The binder covers a surface of bacterial small ribosomal subunit protein uS9 that combines a nonpolar helical patch, scattered basic side chains and an extended stretch rich in lysine and arginine. Every structure and outcome described here is a computational prediction, not a measurement.

Target sequence: MNTISGRRKEATAVVRLTKGTGVVTVNKKSIDEYFGRDVAKMIVRQPLVLTKNAEAYDVDAKVQGGGSFGQAGAIRLAISKALLEENPELRAELKKAGYLTRDSRVKERKKVGLKKARKSPQFSKR

Starting binder, a helical minibinder of 81 residues: GEESEEALEEMNDDLVEFIEDNPLVLKDKMSPEDLRSLLRPLGKMFVNDYREENPSIEMTDEEEDELIDNIIEYFIEKLFQ

Predicted complex (target, then binder):
């Protein structure tokens, strides 16, 4: 199985998929031990859940740099690329979900949660 | 200040991505109100986790709910246009 890389923000990840039962390890720890946050674990699993492969592969990831959300995103990109190498028919599904792109943000995304055209709604430190 | 504002903007961008990147397979079977009910708890969980790692982010509960709802409404508007 090839080692596939991914990056998100300042995080870099390399991932190796092998046929298995859905075991995910990150930096030699289980995903639950490495990521103390449920959402980071959800992000990592998204491409496997989307393609119905959550119990088909084991994932061995090494990651460095960034915070845990950046790291989870880097791993997600790497997993998505690895799934594509295993089954090229998944390309359309993974691309539509946005899991094959590193960063496709546009200006409007920066405003959406903050609502105001001018930046933060009312606070930074207020 | 600047550090807090940058962290908030990054969280906003990451939450938009998280909402948009959740499995879309349920879209055909859900009304907008069903999607709101599904996505609000996920958004709250995301922001909780994010703010624990980024304590410089300061916002009230009301501001947090507003940010989450704005992103969910943006997503719903895109899906149903």
């Amino acid at each position: 199985m090839n080692t596939i890389s991914g990056r998100r923000k300042e995080a870099t990840a390399v991932v190796r998929l092998t046929k298995g039962t859905g075991v995910v390890t990150v930096n030699k720890k289980s995903i639950d031990e490495y990521f103390g946050r449920d959402v980071a674990k959800m992000i990592v699993r998204q491409p496997l859940v989307l393609t119905k492969n959550a119990e088909a592969y084991d994932v061995d990831a090494k990651v460095q740099g960034g915070g845990s959300f950046g790291q989870a995103g880097a791993i997600r990109l790497a997993i998505s690329k690895a799934l594509l190498e295993e089954n090229p028919e998944l390309r359309a599904e993974l691309k539509k979900a946005g899991y094959l792109t590193r960063d496709s943000r546009v200006k409007e995304r920066k405003k959406v949660g903050l609502k105001k055209a001018r930046k933060s709604p009312q606070f930074s430190k207020r | 200040g600047e550090e807090s504002e940058e962290a908030l903007e990054e969280m906003n961008d990451d939450l938009v991505e998280f909402i948009e990147d959740n499995p879309l397979v349920l879209k055909d079977k859900m009304s907008p109100e069903d999607l709101r009910s599904l996505l609000r708890p996920l958004g709250k969980m995301f922001v909780n986790d994010y703010r624990e790692e980024n304590p410089s982010i300061e916002m009230t509960d009301e501001e947090e709910d507003e940010l989450i709802d704005n992103i969910i409404e943006y997503f719903i508007e895109k899906l149903f246009q």

Each trial makes substitutions in the parent sequence, the best binder so far. A variant is carried forward only where stated.

## Trial 1: Leu67Phe

Leu67, in the binder's fourth helix, rests against target Gly113. If only gains in predicted binding are worth keeping, does Leu67Phe qualify?

Result: It does not; predicted binding falls. The ring reaches target Leu114 as well, but binder Asn12 loses that residue while gaining a backbone hydrogen bond nearby. Extra bulk may rearrange this loop unhelpfully.

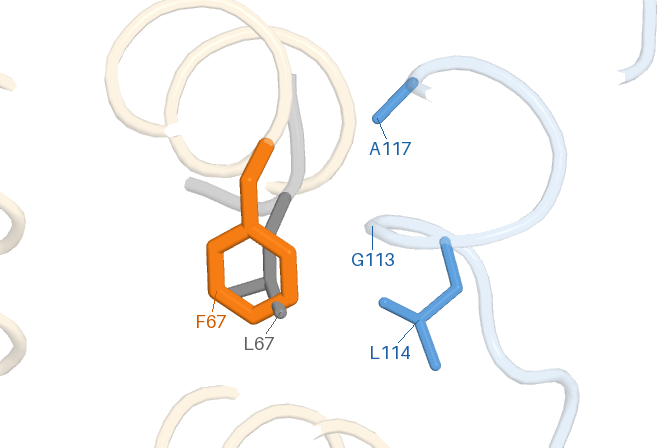
Leu67Phe beside target Gly113, Leu114 and Ala117, with the old side chain gray, the new one orange and target residues blue. These views use one predicted model apiece and draw its polar contacts as dashes; some don't hold up in repeat predictions, and the text doesn't count them.

## Trial 2: Glu53Gln

Glu53, in the third helix, forms a salt bridge with target Arg37 and hydrogen bonds with target Ser68. Is Glu53Gln predicted to bind more poorly than the parent?

Result: Yes, far more poorly. No reliable complex emerges. Glutamine keeps the size but drops the charge, suggesting that this site needs a carboxylate.

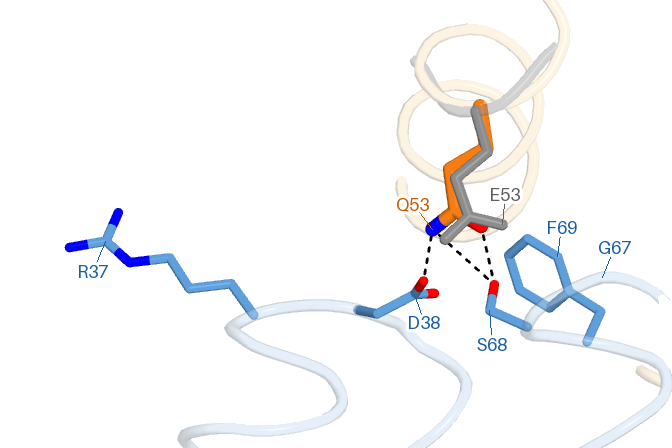
Glu53Gln near target Arg37, Ser68 and Phe69.

## Trial 3: Glu52Asp

Neighboring Glu52 also pairs with target Arg37. Would Glu52Asp give a firmer predicted hold?

Result: Yes, firmer, and this variant becomes the parent sequence. The shorter aspartate only grazes Arg37, while binder Glu66 gains contact with target Ala117. These contacts do not readily explain the gain.

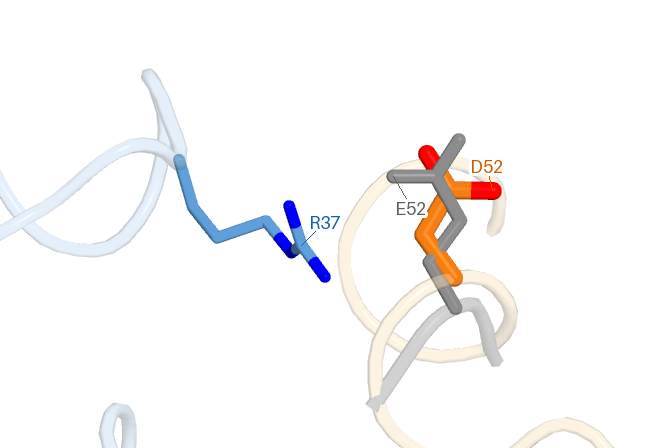
Glu52Asp beside target Arg37.

## Trial 4: Glu17Asp, Asn48Asp, Asn70Ser

Glu17, in the first helix, pairs with target Arg8 and touches Arg109. Binder Asn48 has no lasting contact, and Asn70 hydrogen bonds to the backbone of target Gly113. Is predicted binding better, worse or the same with these substitutions?

Result: Much worse, with no dependable placement of the binder. Serine may be too short to reach Gly113, but the three effects cannot be separated.

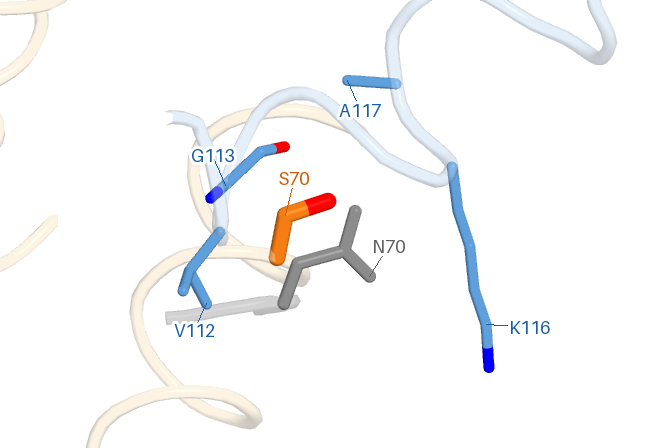
Asn70Ser overlaid on the parent's pose, near target Val112 and Gly113.

## Trial 5: Val25Ile

Val25, in the second helix, makes no consistent contact with the target. Does Val25Ile leave the modelled complex more firmly bound?

Result: No, less firmly. Isoleucine makes no consistent contact either, so the cause may lie in the binder's own packing.

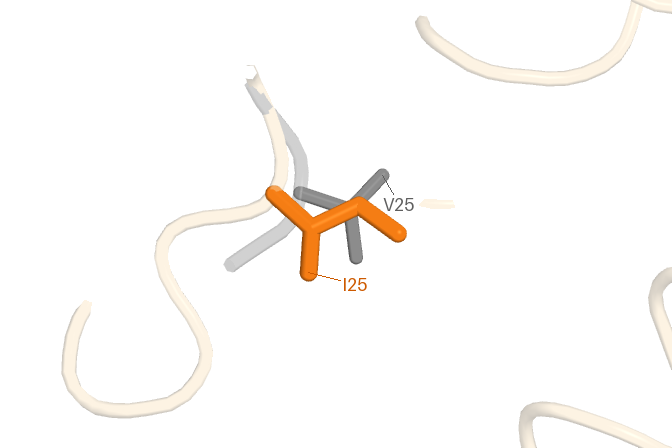
Val25Ile, with no target residue close enough to draw.

## Trial 6: Met45Leu

Met45, in the third helix, lies against target Val39. Does Met45Leu qualify as a predicted improvement?

Result: It does not; predicted binding drops. Leucine still touches Val39, so the contacts offer no explanation, though flexible methionine may fit better than a branched side chain.

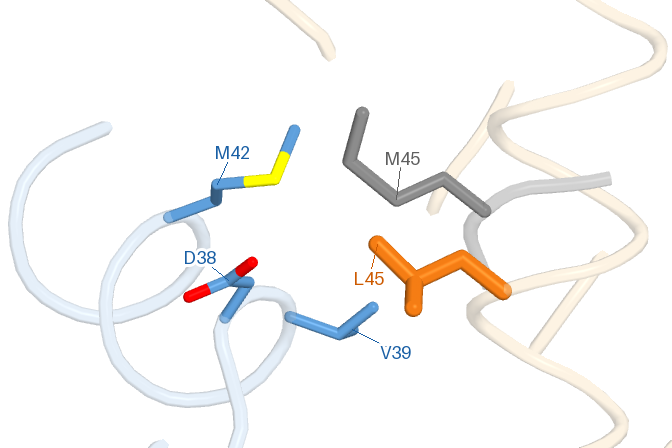
Met45Leu near target Val39 and Met42.

## Trial 7: Glu20Tyr

Glu20, in the first helix, forms a salt bridge with target Arg109. Is Glu20Tyr a poorer binder in the prediction?

Result: Yes, poorer. Tyrosine finds no stable partner, and binder Asp49 loses its packing against target Val39. The missing charge pair is the likely cost.

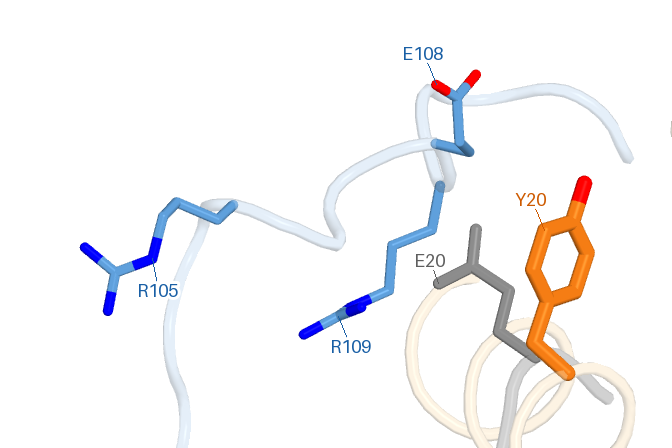
Glu20Tyr near target Arg105, Glu108 and Arg109.

## Trial 8: Asp49Glu

Asp49, in the third helix, touches target Arg37 and Val39 and hydrogen bonds to the backbone of Asp38 and Val39. Would Asp49Glu be expected to hold the target more firmly?

Result: No, about as firmly as before. Glutamate keeps the bonds to Asp38 and Val39 and adds packing against Asp38, but nearness to that like charge may cancel any benefit.

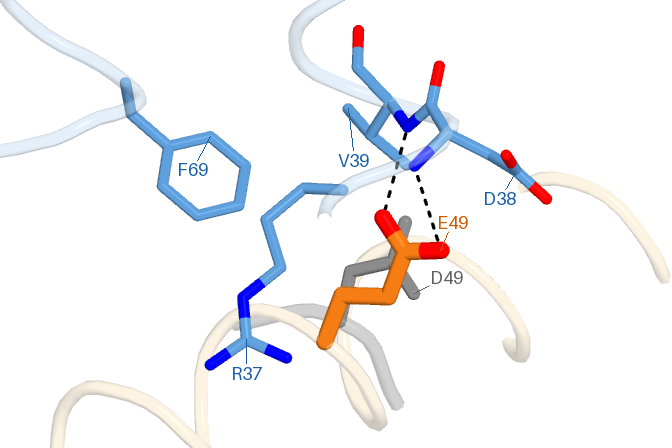
Asp49Glu beside target Arg37, Asp38 and Val39.

## Trial 9: Leu8Met, Asp21Glu, Glu53Ala

Binder Leu8 touches target Leu114, Asp21 engages target Arg76 and Tyr99, and Glu53 hydrogen bonds to target Ser68. Is this variant's predicted binding better, worse or the same?

Result: Far worse, and its position on the target is uncertain. Removing the carboxylate at 53 is a plausible cause, given Glu53Gln, although the other substitutions may contribute.

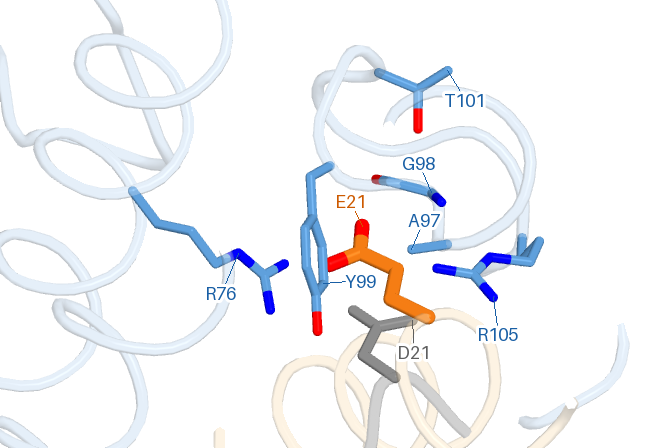
Asp21Glu overlaid on the parent's pose, near target Arg76 and Tyr99.

## Trial 10: Glu17Asp, Asp21Ser, Asp49Glu

Binder Glu17 pairs with target Arg8, Asp21 pairs with target Arg76 and touches Tyr99, and Asp49 grips the target backbone at Asp38 and Val39. Do these substitutions leave the target more firmly bound in the model?

Result: Yes, much more firmly, and all three join the parent sequence. Asp17 takes over target Arg76, while Ser21 keeps Tyr99 and hydrogen bonds to the backbone of target Ala97. Glu49 retains the grip, and binder Leu26 now reaches target Leu50.

Asp49Glu alone makes no clear difference, so the rearrangement at 17 and 21 may be responsible, but neither substitution is isolated.

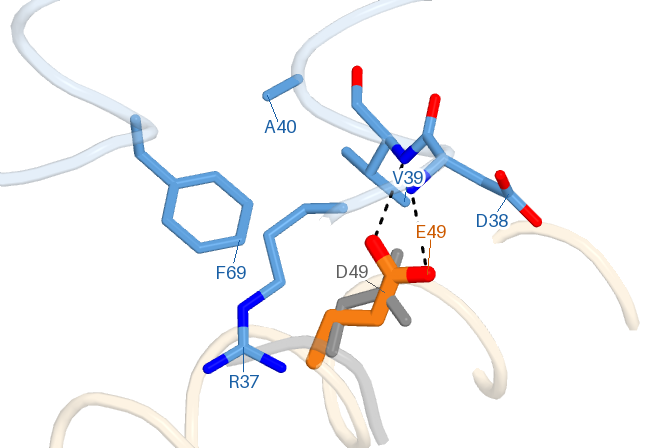
Asp49Glu near target Arg37, Asp38, Val39 and Ala40.

## Trial 11: Asn70Lys, Ile72Val, Phe75Tyr

In the fourth helix, Asn70 bonds to the backbone of target Gly113, while Ile72 and Phe75 have no regular target contacts. Does this variant qualify by raising predicted binding?

Result: It does not; predicted binding falls sharply, leaving no trustworthy pose. Lysine may lose the hydrogen bond and be repelled by this basic stretch, though it is not tested alone.

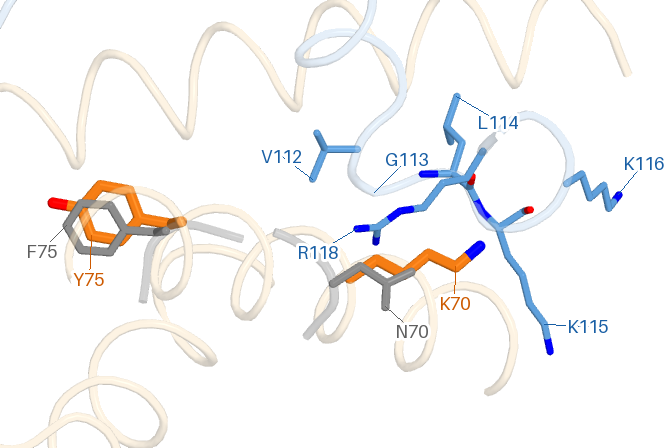
Asn70Lys and Phe75Tyr overlaid on the parent's pose, near target Gly113, Lys115 and Lys116.

## Trial 12: Leu8Lys, Val16Ile, Phe75Tyr

Binder Leu8 touches target Leu114, Val16 brushes target Arg109, and Phe75 has no persistent partner. Is this variant predicted to be a poorer binder?

Result: No, an equivalent one. Lys8 still meets Leu114, probably through its hydrocarbon stem, and Ile16 settles against Arg109. Tyr75 remains unengaged and seems tolerated, making it an unlikely culprit in the previous trial.

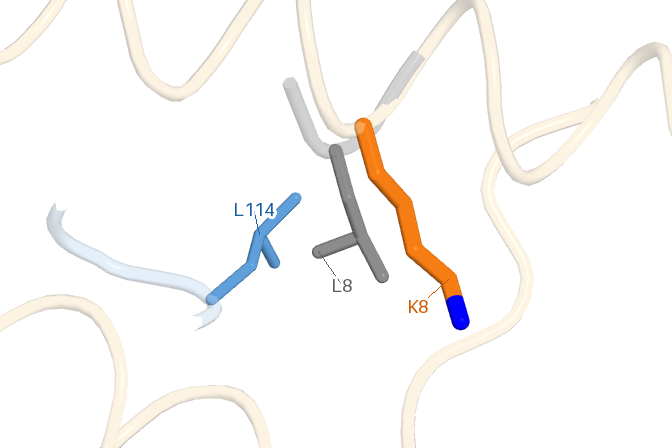
Leu8Lys beside target Leu114.

## Trial 13: Glu10Gln, Pro23Ser, Leu67Tyr

Binder Glu10 grazes target Lys9, Pro23 nestles against target Gln46, Val49 and Leu50, and Leu67 touches target Gly113. Would these substitutions tighten the predicted hold?

Result: No, they loosen it, and the binder shifts. Gln10 hydrogen bonds to Lys9 and Tyr67 reaches target Ala117, but Ser23 loses proline's contacts and binder Asn12 loses its bond to Gly113. These losses may outweigh the additions, which include two salt bridges to target Arg118.

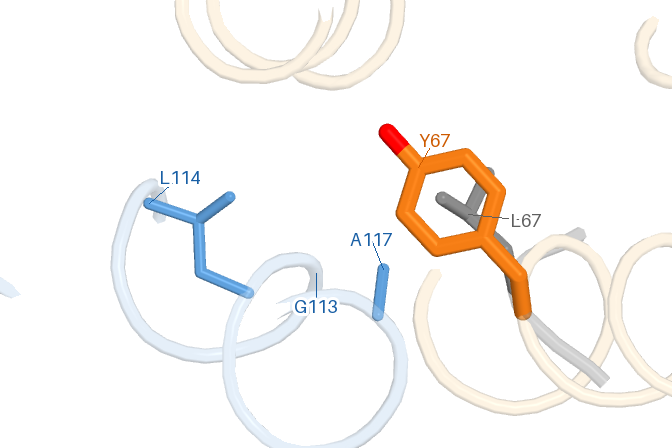
Leu67Tyr near target Gly113, Leu114 and Ala117.

## Trial 14: Pro23Leu

Pro23 sits in the second helix against target Gln46, Val49 and Leu50. Is Pro23Leu predicted to be better, worse or the same?

Result: Far worse. The binder moves, Leu23 makes no lasting contact, and binder Ser21 loses its bond to target Ala97. Neither serine nor leucine keeps this packing, so proline's compact ring and constrained backbone probably matter more than hydrophobicity alone.

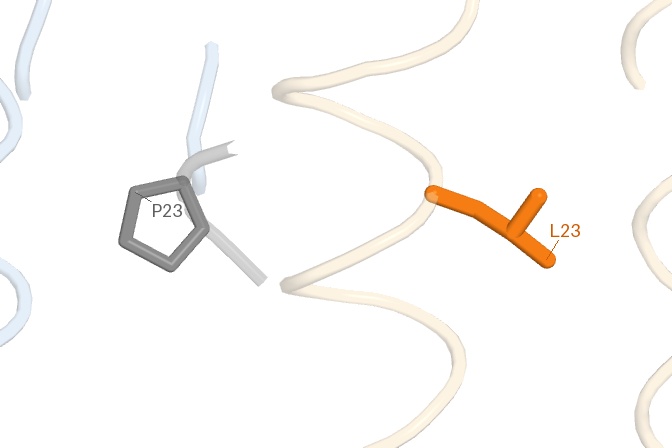
Pro23Leu with the parent overlaid on the new pose and no target residue close enough to draw.

## Trial 15: Asn12Gln, Val16Asp, Glu49His

Binder Asn12 hydrogen bonds to the backbone of target Arg109, Lys110 and Gly113. Val16 skims Arg109, and Glu49 holds the backbone of target Asp38 and Val39. Does this variant leave the target more firmly bound in the prediction?

Result: No, far less firmly, with no convincing pose. Two backbone anchors change at once, and disturbing either could be enough.

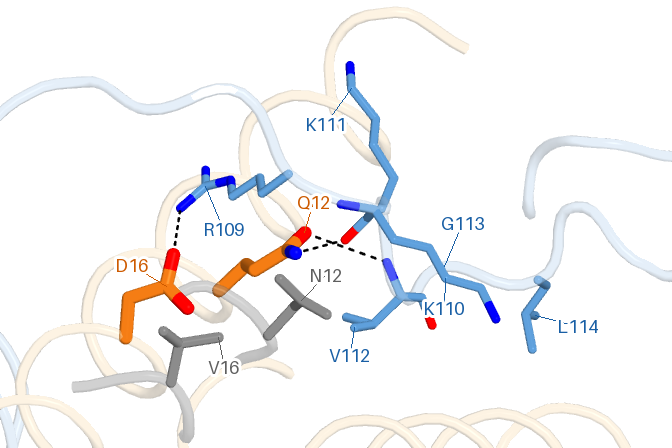
Asn12Gln and Val16Asp near target Arg109, Lys110 and Gly113.

## Trial 16: Leu8Ile, Asp14Glu, Ser21Gly

Binder Leu8 touches target Leu114, Asp14 pairs with target Arg8 and Lys9, and Ser21 bonds to target Ala97 and Tyr99. Does this variant qualify as a predicted gain?

Result: It does not; predicted binding is flat. Ile8 and Glu14 keep their partners, while Gly21 retains only the backbone bond to Tyr99. Either serine's side chain is dispensable, or new contacts with target Gln46 and Phe123 compensate.

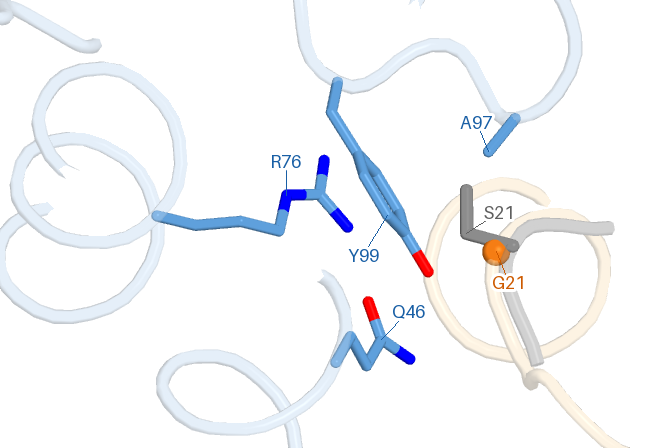
Ser21Gly near target Arg76, Ala97 and Tyr99.

## Trial 17: Lys27Tyr

Lys27, in the second helix, leans on target Leu50. Is Lys27Tyr expected to bind more poorly?

Result: Yes, more poorly. Tyrosine finds no steady partner, and binder Leu26 loses target Leu50 and Ala97. The rigid ring may fit this edge less well than lysine's flexible stem.

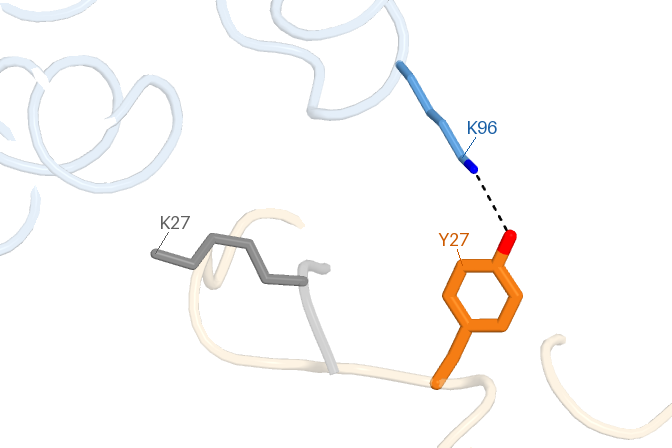
Lys27Tyr near target Lys96, with the parent overlaid on the new pose.

## Trial 18: Asn70Leu

Asn70 both touches target Gly113 and hydrogen bonds to its backbone. Would Asn70Leu hold on more firmly in the model?

Result: No, much less firmly, and no credible arrangement is found. Leucine is similar in size but its side chain cannot hydrogen bond. This points to the amide's importance and fits the results for variants containing Ser70 or Lys70.

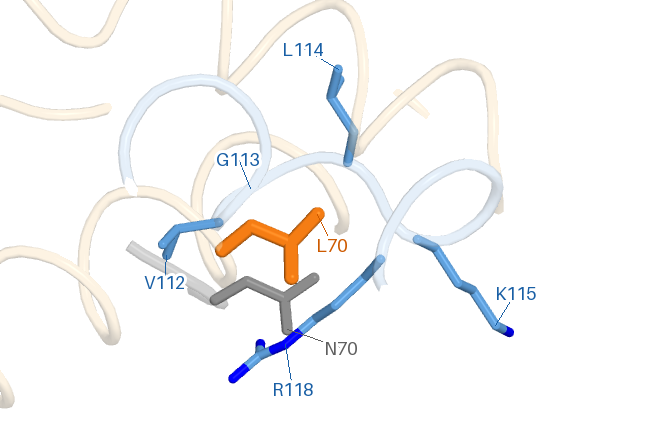
Asn70Leu overlaid on the parent's pose, near target Val112, Gly113 and Leu114.

## Trial 19: Ile71Val

Ile71, in the fourth helix, rests on target Gly113. Is predicted binding better, worse or the same with Ile71Val?

Result: About the same. Valine only brushes target Val112 and Gly113, while binder Glu63 gains a salt bridge with target Arg126. The lost methyl group seems to matter little.

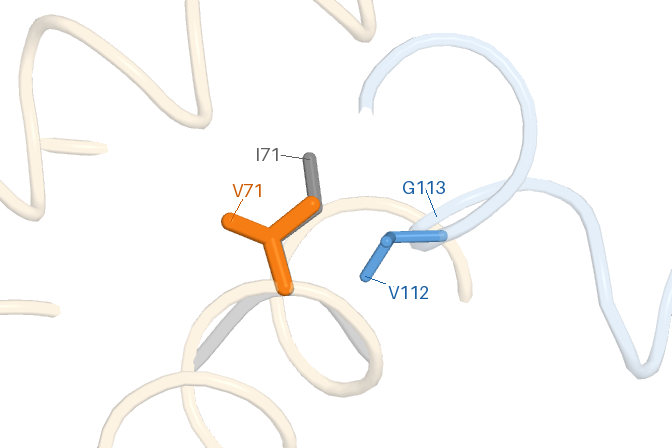
Ile71Val beside target Val112 and Gly113.

## What the predictions favor

The best design comes from trial 10 and carries Glu17Asp, Asp21Ser, Asp49Glu and Glu52Asp. It is predicted to bind far better than the starting binder, with a confidently modelled interface.

Final sequence: GEESEEALEEMNDDLVDFIESNPLVLKDKMSPEDLRSLLRPLGKMFVNEYRDENPSIEMTDEEEDELIDNIIEYFIEKLFQ

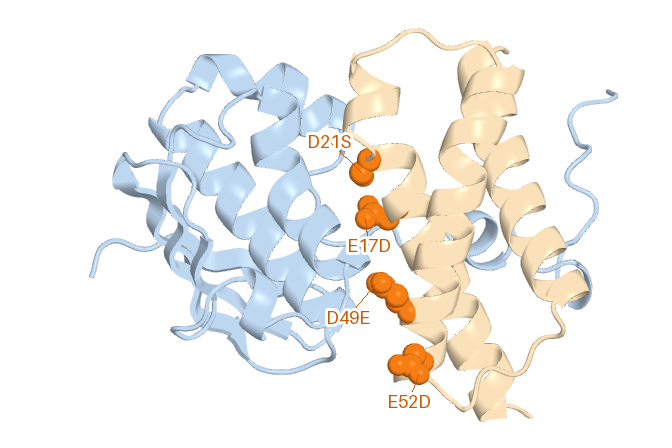
The final complex, with the target pale blue, the binder pale orange and side chains that differ from the start as orange spheres.

The predictions favor acidic residues facing the target's basic side chains. Binder Glu53, at target Arg37 and Ser68, is the clearest case, followed by Glu20 at target Arg109. Binder Asp14, Asp17 and Asp52 supply further salt bridges, and Asp17 is favored in a combination that includes a small residue at 21.

They also favor polar groups that meet exposed target backbone: binder Asn70 at Gly113 and, on less direct evidence, Asn12 along the same stretch and either acidic residue at 49.

For nonpolar packing, shape appears decisive. Binder Pro23, Leu26 and Lys27 gather around target Leu50, and Met45 is preferred to leucine at target Val39. Binder Phe18, Phe46 and Tyr50 also cover nonpolar surface but are untested. Positions 8 and 71 appear more forgiving.

The predictions argue against neutralizing Glu53, replacing Asn70 or Pro23, enlarging Val25, and placing aromatic rings at 20, 27 or 67.